Tuning a nanobody against a Microviridae nonstructural protein

The target is a nonstructural protein from unclassified Microviridae, possibly just one domain of it: MPDYRNKRMKVIVCIKDTAARVYGVPFVVQAAAQAVRSLRDEVNSKDSTSDVCKHPSDFELYELATFDEDSGNIAPFELPQLLCRAKDLKESD

The starting binder is a 121-residue nanobody: EVQLVESGGGLVQPGGSLRLSCAASGSPLNGYNGAWYRQAPGKGRELVAGIDYEGNTKYADSVKGRFTISRDNAKNTLYLQMNSLRPEDTAVYYCAFRIWDKETGTSRRYWGQGTLVTVSS

In silico complex, binder last:
């Protein structure tokens, strides 16, 4: 019954361009794993011309904060938490 | 299971120094961010210092220049060097790490049990 209440905590993530040393525009996901999957799909896209696809060694995905949909509270982490590097998500056919 | 155990607390006079250690078991700490928090009687738990996986650090304004966070990934240990201690630094000090859990798709913050630091003349 209260399972959906535990799913009201979202995470705020972003992609860092490590060559430019710039964190990208943050976005909200239901779970960090969804952001990892989306990045994996982008890195392995055969049709993409994005910088992430062309230069995966330059991009990293970070977790920045939690967002509690019940209270509206944003709780930043002490420091951005690395989730994965785009280069490590490349897959073989 | 991940366990964090702090040590190095004690009674010290104002102006003194202490070095806190946080030994971890159940997971290597390399690749993860660590932090020290403290909680004084009647107050909430507050961030003292943080260190990311690359060694970048962050400090509360009240401790800058006096405290130094560091890590030794080979020893799986986080440290806090506390110099020029003041009575207002009296608190229970907790180490924390945020560790990724691939199976649940979330990160979790793990806490130690705390070590007491008392600064009193």
């Amino acid at each position: 019954m209260p399972d959906y209440r535990n799913k009201r905590m979202k995470v705020i993530v972003c992609i860092k361009d490590t060559a430019a040393r710039v964190y990208g525009v943050p976005f909200v996901v239901q779970a960090a794993a969804q952001a990892v999957r989306s990045l994996r799909d982008e890195v392995n896209s055969k049709d993409s011309t994005s910088d992430v696809c062309k230069h995966p060694s330059d991009f990293e995905l970070y977790e920045l904060a939690t967002f509690d949909e019940d209270s509206g509270n944003i709780a930043p982490f002490e420091l951005p938490q690395l989730l994965c590097r785009a280069k490590d998500l490349k897959e073989s056919d | 299971e991940v366990q964090l155990v702090e040590s190095g607390g004690g009674l010290v006079q104002p102006g003194g120094s202490l070095r806190l250690s946080c030994a971890a078991s159940g997971s290597p700490l390399n690749g993860y961010n660590g932090a020290w928090y403290r909680q004084a009687p009647g107050k909430g738990r507050e961030l003292v210092a943080g260190i990311d996986y690359e060694g970048n650090t962050k400090y509360a304004d009240s401790v800058k220049g006096r405290f130094t966070i560091s890590r030794d990934n080979a020893k799986n240990t986080l440290y806090l060097q506390m110099n020029s201690l003041r009575p207002e630094d009296t608190a229970v000090y907790y180490c924390a790490f945020r560790i990724w859990d691939k199976e649940t798709g979330t990160s979790r913050r793990y806490w130690g049990q705390g070590t007491l630091v008392t600064v009193s003349s």

The site centers on the target's loop from F77 to P80 and the strand that follows, from Q81 to R85. Nearby are its strand residues Y62 and E63 and helix residues A32 and A33. Numbering runs sequentially along each chain, with no antibody scheme. Every structure and binding verdict here comes from computation rather than experiment. Each mutant is built on the running best, initially the starting nanobody, and compared with it.

We begin with G to N at position 31, N to K at 56 and S to R at 107. G31 and N56 graze the target's Q81 and L79, while S107 hydrogen-bonds to its E63. Is predicted binding an improvement or a regression? A large regression, with no reliable placement on the target. Arginine may be too long for position 107, but the three effects cannot be separated.

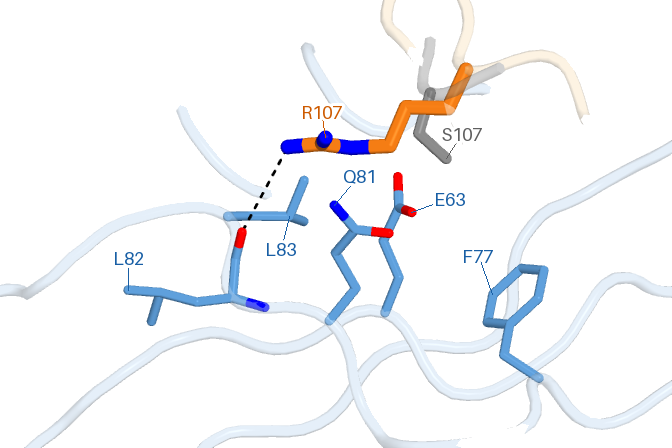
S to R at 107 near target E63, F77 and Q81, with the old side chain gray, the new one orange and target residues blue. Here and below, any dashes link polar atoms that lie close in one sampled model; the text follows the consensus of the predictions, so the two can differ.

Now take N to L at position 33, D to A at 52 and R to K at 98. N33 hydrogen-bonds to the target backbone at L79 and P80, D52 rests on target L79, and R98 lies against target F77 and Q81. Which is predicted to bind more strongly, mutant or running best? The running best, by far. The mutant finds no convincing pose. Leucine cannot make asparagine's side-chain hydrogen bonds, which may be part of the cost.

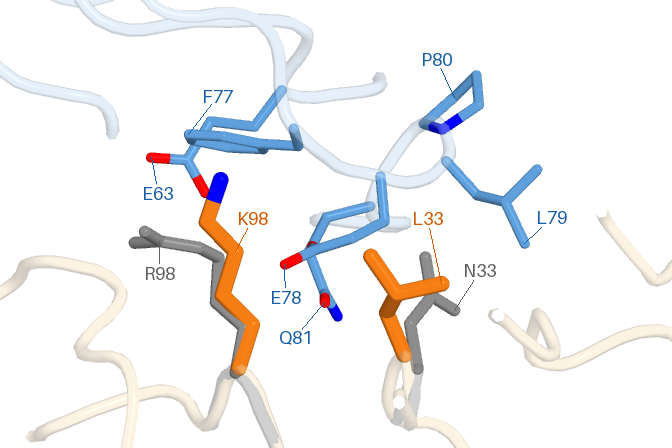
N to L at 33 and R to K at 98, overlaid on the earlier pose beside target F77, L79, P80 and Q81.

Suppose N to L at position 33 comes with R to Y at 98, again replacing the residues that grip the target between F77 and Q81. What is the predicted consequence? Decline, and a steep one, with no trustworthy pose. Binder D52 is intact here, so keeping it does not rescue changes at these two positions.

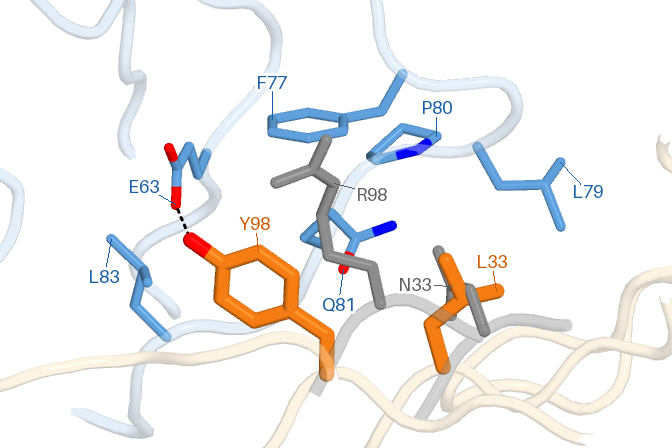
N to L at 33 and R to Y at 98 near target F77, L79, P80 and Q81.

Next come A to G at position 35, R to F at 98 and S to N at 107. The old residues touch the target at E78, at F77 and Q81, and at E63, respectively. Does modelled binding improve or regress? It regresses sharply, and the complex is too uncertain to read. Phenylalanine might seem a natural partner for target F77, but this combination gives the idea no support.

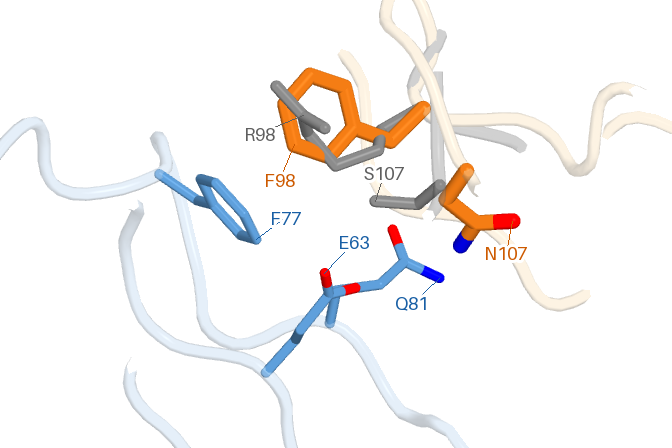
R to F at 98 and S to N at 107, overlaid on the earlier pose beside target E63, F77 and Q81.

Consider S to T at position 107 alone, where serine hydrogen-bonds to target E63. Which ranks higher in predicted binding? The mutant, which becomes the running best. Threonine keeps the hydrogen bond and also nestles against E63, so its extra methyl probably adds fit without sacrificing the hydroxyl. Elsewhere, the binder's G31 gains a backbone hydrogen bond to target Q81, while its R98 slips off that residue.

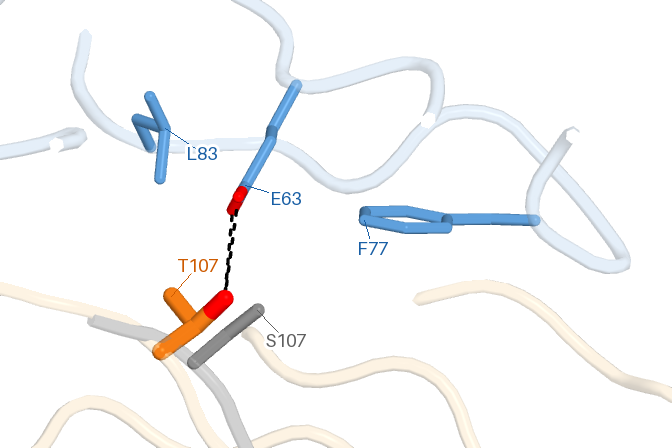
S to T at 107 beside target E63, F77 and L83.

Then we have N to K at position 56 and G to E at 105. N56 only brushes target L79, and G105 makes a backbone-to-backbone hydrogen bond with target A33. What is the forecast for binding? Improvement, so both mutations carry forward. E105 bonds through its backbone to both A32 and A33 and leans on A33, while binder R98 regains target Q81. K56 remains peripheral, which suggests that position 105 matters more, though neither is tested alone.

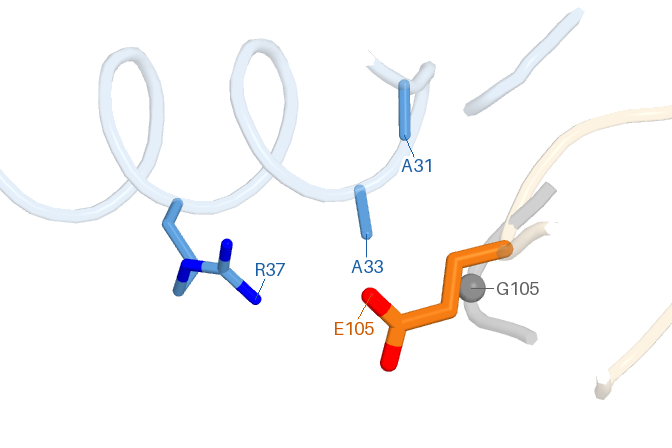
G to E at 105 near target A31, A33 and R37.

Take G to Q at position 31, Y to W at 32 and Y to F at 53. G31's backbone bonds to target Q81, which Y32 hardly reaches. Y53 hydrogen-bonds to target Y62 and sits against Y62 and L82. Is this a predicted improvement or regression? An improvement, and all three join the running best.

Q31 keeps the backbone bond, touches target L82 and hydrogen-bonds to the backbone of L82 and L83. Glutamine's long reach and amide tip plausibly suit an exposed strand. W32 settles against target Q81, and F53 keeps the ring contacts while giving up the hydrogen bond. The credit belongs to the set.

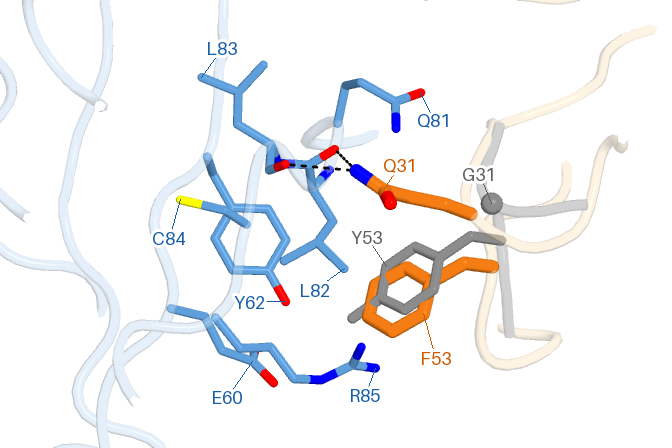
Y to F at 53 and G to Q at 31 beside target Y62, Q81, L82 and L83.

Now try Q to F at position 31, F to G at 53 and E to G at 105. These replace the glutamine bonded to the target strand, the ring on target Y62 and L82, and the glutamate on target A33. Which design is expected to bind more strongly? Neither; they look equivalent, and the running best stays.

F31 trades hydrogen bonds for nonpolar contact with target L82 and L83. G53 loses touch and binder D52 leaves target L79, but G105 keeps its backbone bonds. A new salt bridge from binder E54 to target R85 may help offset the losses.

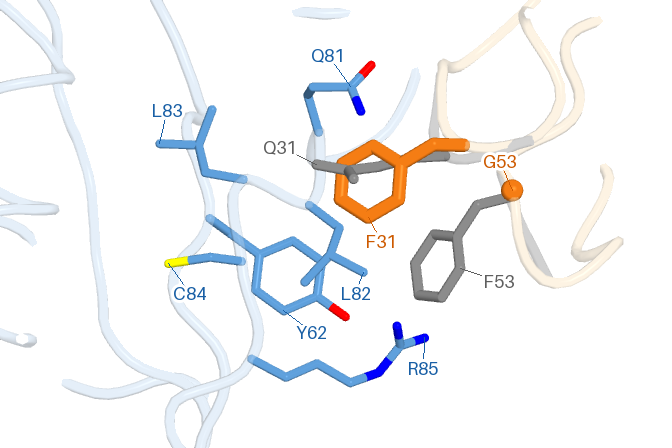
Q to F at 31 and F to G at 53 near target Y62, L82, L83 and R85.

E to L at position 103 changes a CDR3 residue with no lasting hold on the target. What is the predicted effect on binding? None, and the mutation is dropped. Leucine finds no partner either, although binder T106 picks up target V11. A greasy side chain presumably offers little without a surface to cover.

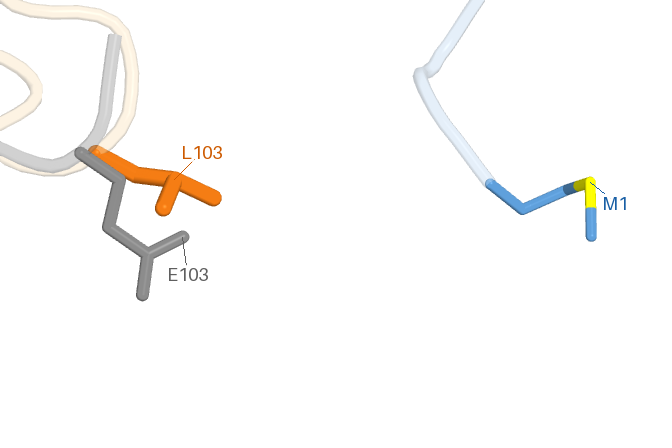
E to L at 103, shown with target M1.

Next is F to A at position 53 with T to L at 107. F53 covers target Y62 and L82, and T107 hydrogen-bonds to target E63 through both backbone and side chain. Improvement or regression, as modelled? A regression. A53 falls out of contact, while L107 touches target E63, F77, Q81 and L83 but loses the hydrogen bonds. Binder Q31 also releases target L82 and L83. Added contacts, including a salt bridge from binder R98 to target E78, apparently cannot compensate.

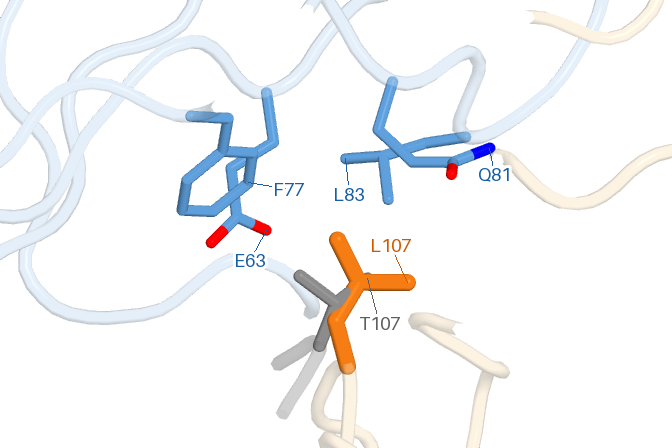
T to L at 107 among target E63, F77, Q81 and L83.

Consider E to L at position 105 and T to V at 106. E105 has backbone bonds to target A32 and A33, and T106 skims target V11, A32 and E63. Which has the stronger predicted binding? The running best, by a wide margin. L105 still touches A33, but its backbone bonds vanish and V106 loses contact. Binder T107 also loses its backbone bond to E63. Since glycine and glutamate both support the bonds at 105, a disturbed loop shape seems likelier than a need for charge.

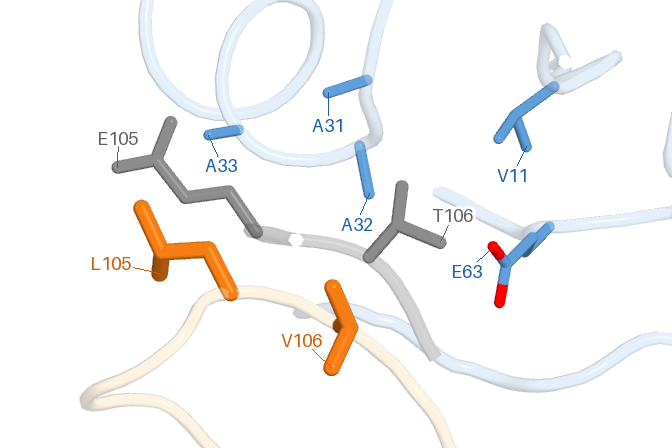
E to L at 105 and T to V at 106 near target V11, A32, A33 and E63.

Now come R to G at position 98, D to G at 101 and R to N at 109. R98 lies on target F77 and Q81, D101 has no stable partner, and R109 forms a salt bridge with target E78. What verdict describes the predicted change? Decline, a severe one, with no dependable pose. Removing both arginines sacrifices packing and charge pairing, and the glycines may also loosen CDR3.

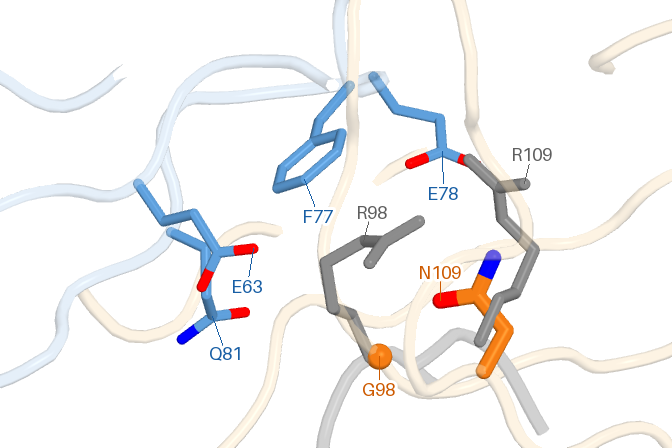
R to G at 98 and R to N at 109, overlaid on the earlier pose beside target F77, E78 and Q81.

Another mutant pairs R to V at position 98 with R to G at 108. R98 contacts target F77 and Q81, whereas R108 makes no consistent contact. Does predicted binding advance or regress? It regresses badly, and no credible complex emerges. R98 is the natural suspect, as every mutant replacing it has fared this way, but it has always changed in company.

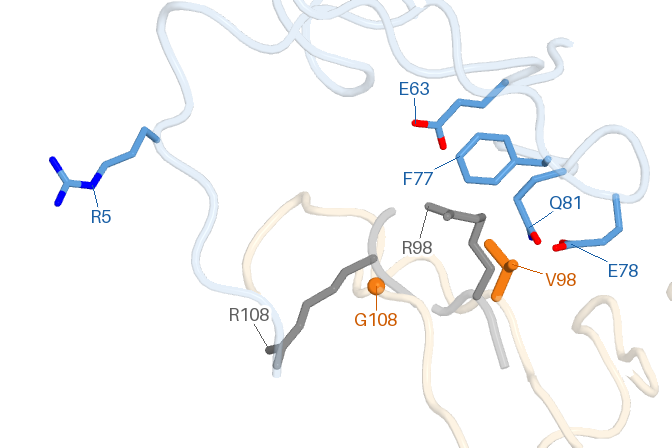
R to V at 98 and R to G at 108 near target E63, F77, E78 and Q81.

Take F to G at position 53 and T to N at 107, replacing the ring on target Y62 and L82 and the threonine fitted against target E63. Which is the stronger binder in the model? The running best, by a long way. G53 makes no steady contact, and N107 keeps a hydrogen bond to E63 but loses the backbone bond and close fit. Binder Q31 loses its bonds to the target strand. Glycine at 53 was tolerated earlier, which points toward position 107, though that mutant had other changes that may have compensated.

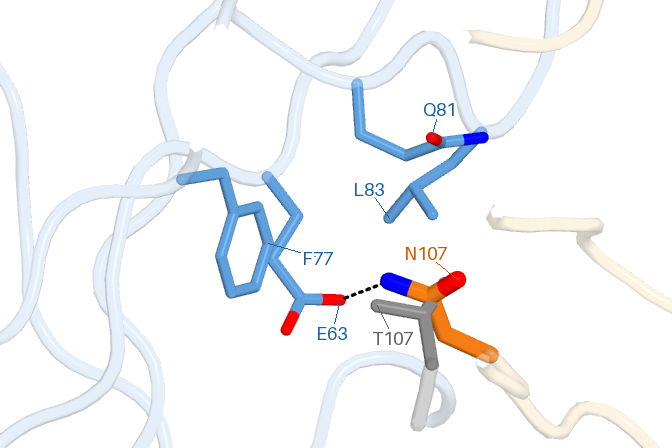
T to N at 107 beside target E63, F77, Q81 and L83.

I to V at position 51 trims a residue that only glances off target L79. What is the expected consequence for binding? None, so isoleucine stays. Valine is just as marginal, and binder T106 gains contact with target A32. The missing carbon probably contributes little to the interface.

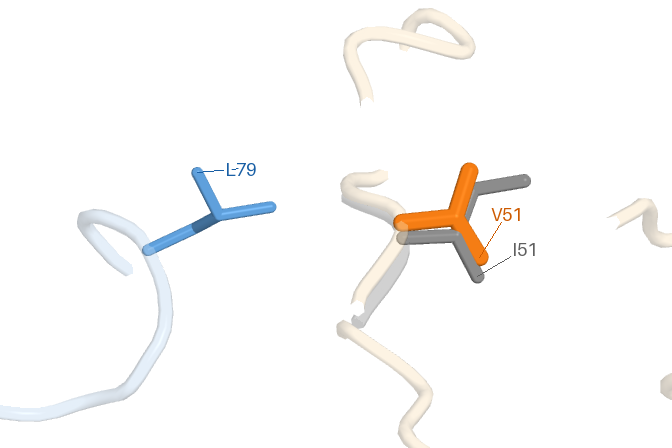
I to V at 51 near target L79.

Then comes D to W at position 101 with T to Y at 104. D101 has no regular target partner, while T104 rests against target R5. Is the prediction an improvement or a regression? A major regression, with no well-defined pose. Two bulky rings could crowd or reshape CDR3, but the contacts do not settle the cause.

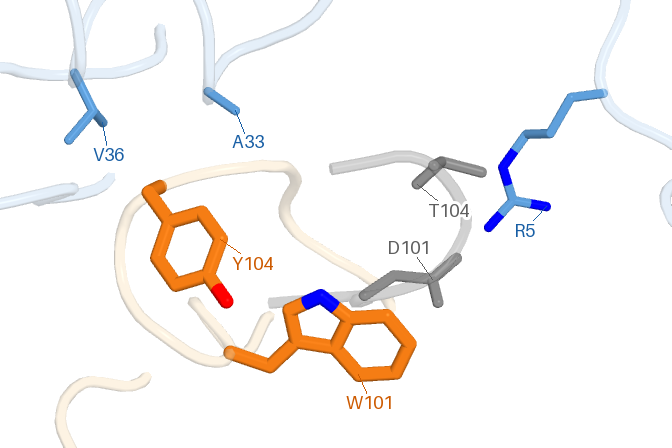
T to Y at 104 and D to W at 101, overlaid on the earlier pose near target R5, A33 and V36.

R to H at position 109 changes only the arginine that forms a salt bridge with target E78. Which design is predicted to hold more tightly? The running best, by far. H109 loses contact, the pose shifts, and binder Q31 loses its hold on target Q81 and L82. Histidine is shorter and mostly uncharged at neutral pH, so it likely cannot replace a bridge that helps orient the whole nanobody.

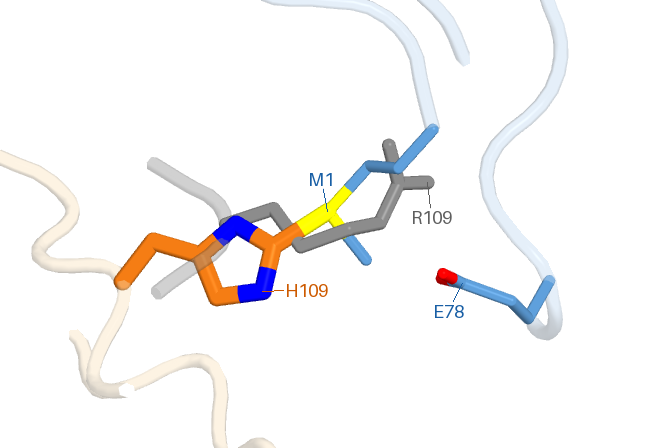
R to H at 109, shown with target E78 and M1.

Consider A to E at position 35 and I to Y at 51. A35 sits against target E78, and I51 lies at the fringe of target L79. What is the prediction for binding? Decline, and a large one, leaving the pose unresolved. A glutamate beside E78 would invite repulsion and crowding, although the bulky tyrosine may contribute too.

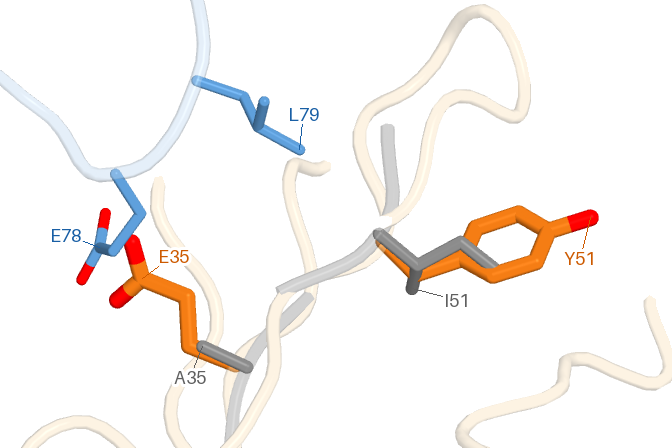
A to E at 35 and I to Y at 51, overlaid on the earlier pose beside target E78 and L79.

The best design overall carries G to Q at 31, Y to W at 32, Y to F at 53, N to K at 56, G to E at 105 and S to T at 107. Its modelled interface is confident, and its predicted binding is far better than the start's.

Its sequence is: EVQLVESGGGLVQPGGSLRLSCAASGSPLNQWNGAWYRQAPGKGRELVAGIDFEGKTKYADSVKGRFTISRDNAKNTLYLQMNSLRPEDTAVYYCAFRIWDKETETTRRYWGQGTLVTVSS

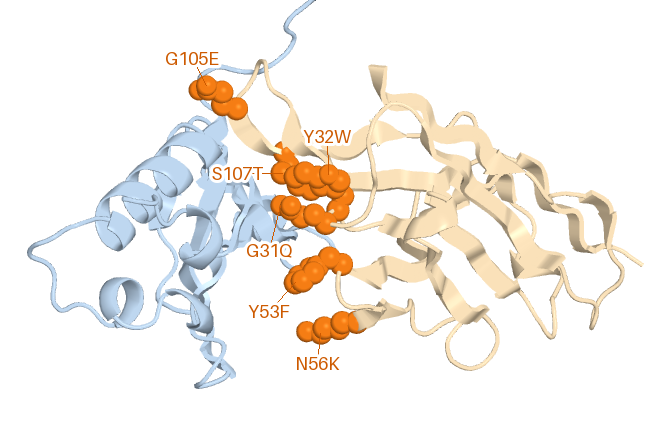
The final complex, with the target pale blue, the binder pale orange and side chains that differ from the start as orange spheres.

So what does this target want? The predictions favor surrounding its E78 with a long positive side chain at binder position 109, a small residue at 35, and the framework's Y37 and L47. The arginine at 109 has the clearest evidence. They also favor keeping binder N33 for hydrogen bonds to the target loop's backbone and R98 against target F77 and Q81, though neither is isolated. Binder K58 and W100, never mutated, hold the target's E78 and L79 and its A32, A33 and L83, respectively.

At binder position 107, the predictions favor threonine, a compact hydroxyl-bearing partner for target E63. Around 105, they favor a loop that keeps its backbone bonds to target A32 and A33. Glutamine at 31, tryptophan at 32 and phenylalanine at 53 do well together along target Q81 to L83 and Y62, with some room for alternatives at 31 and 53. The things to avoid, in these models, are losing the arginines at 98 and 109, placing an acid beside target E78, adding bulky rings at 101 and 104 together, and trading CDR3's hydrogen bonds for nonpolar contact.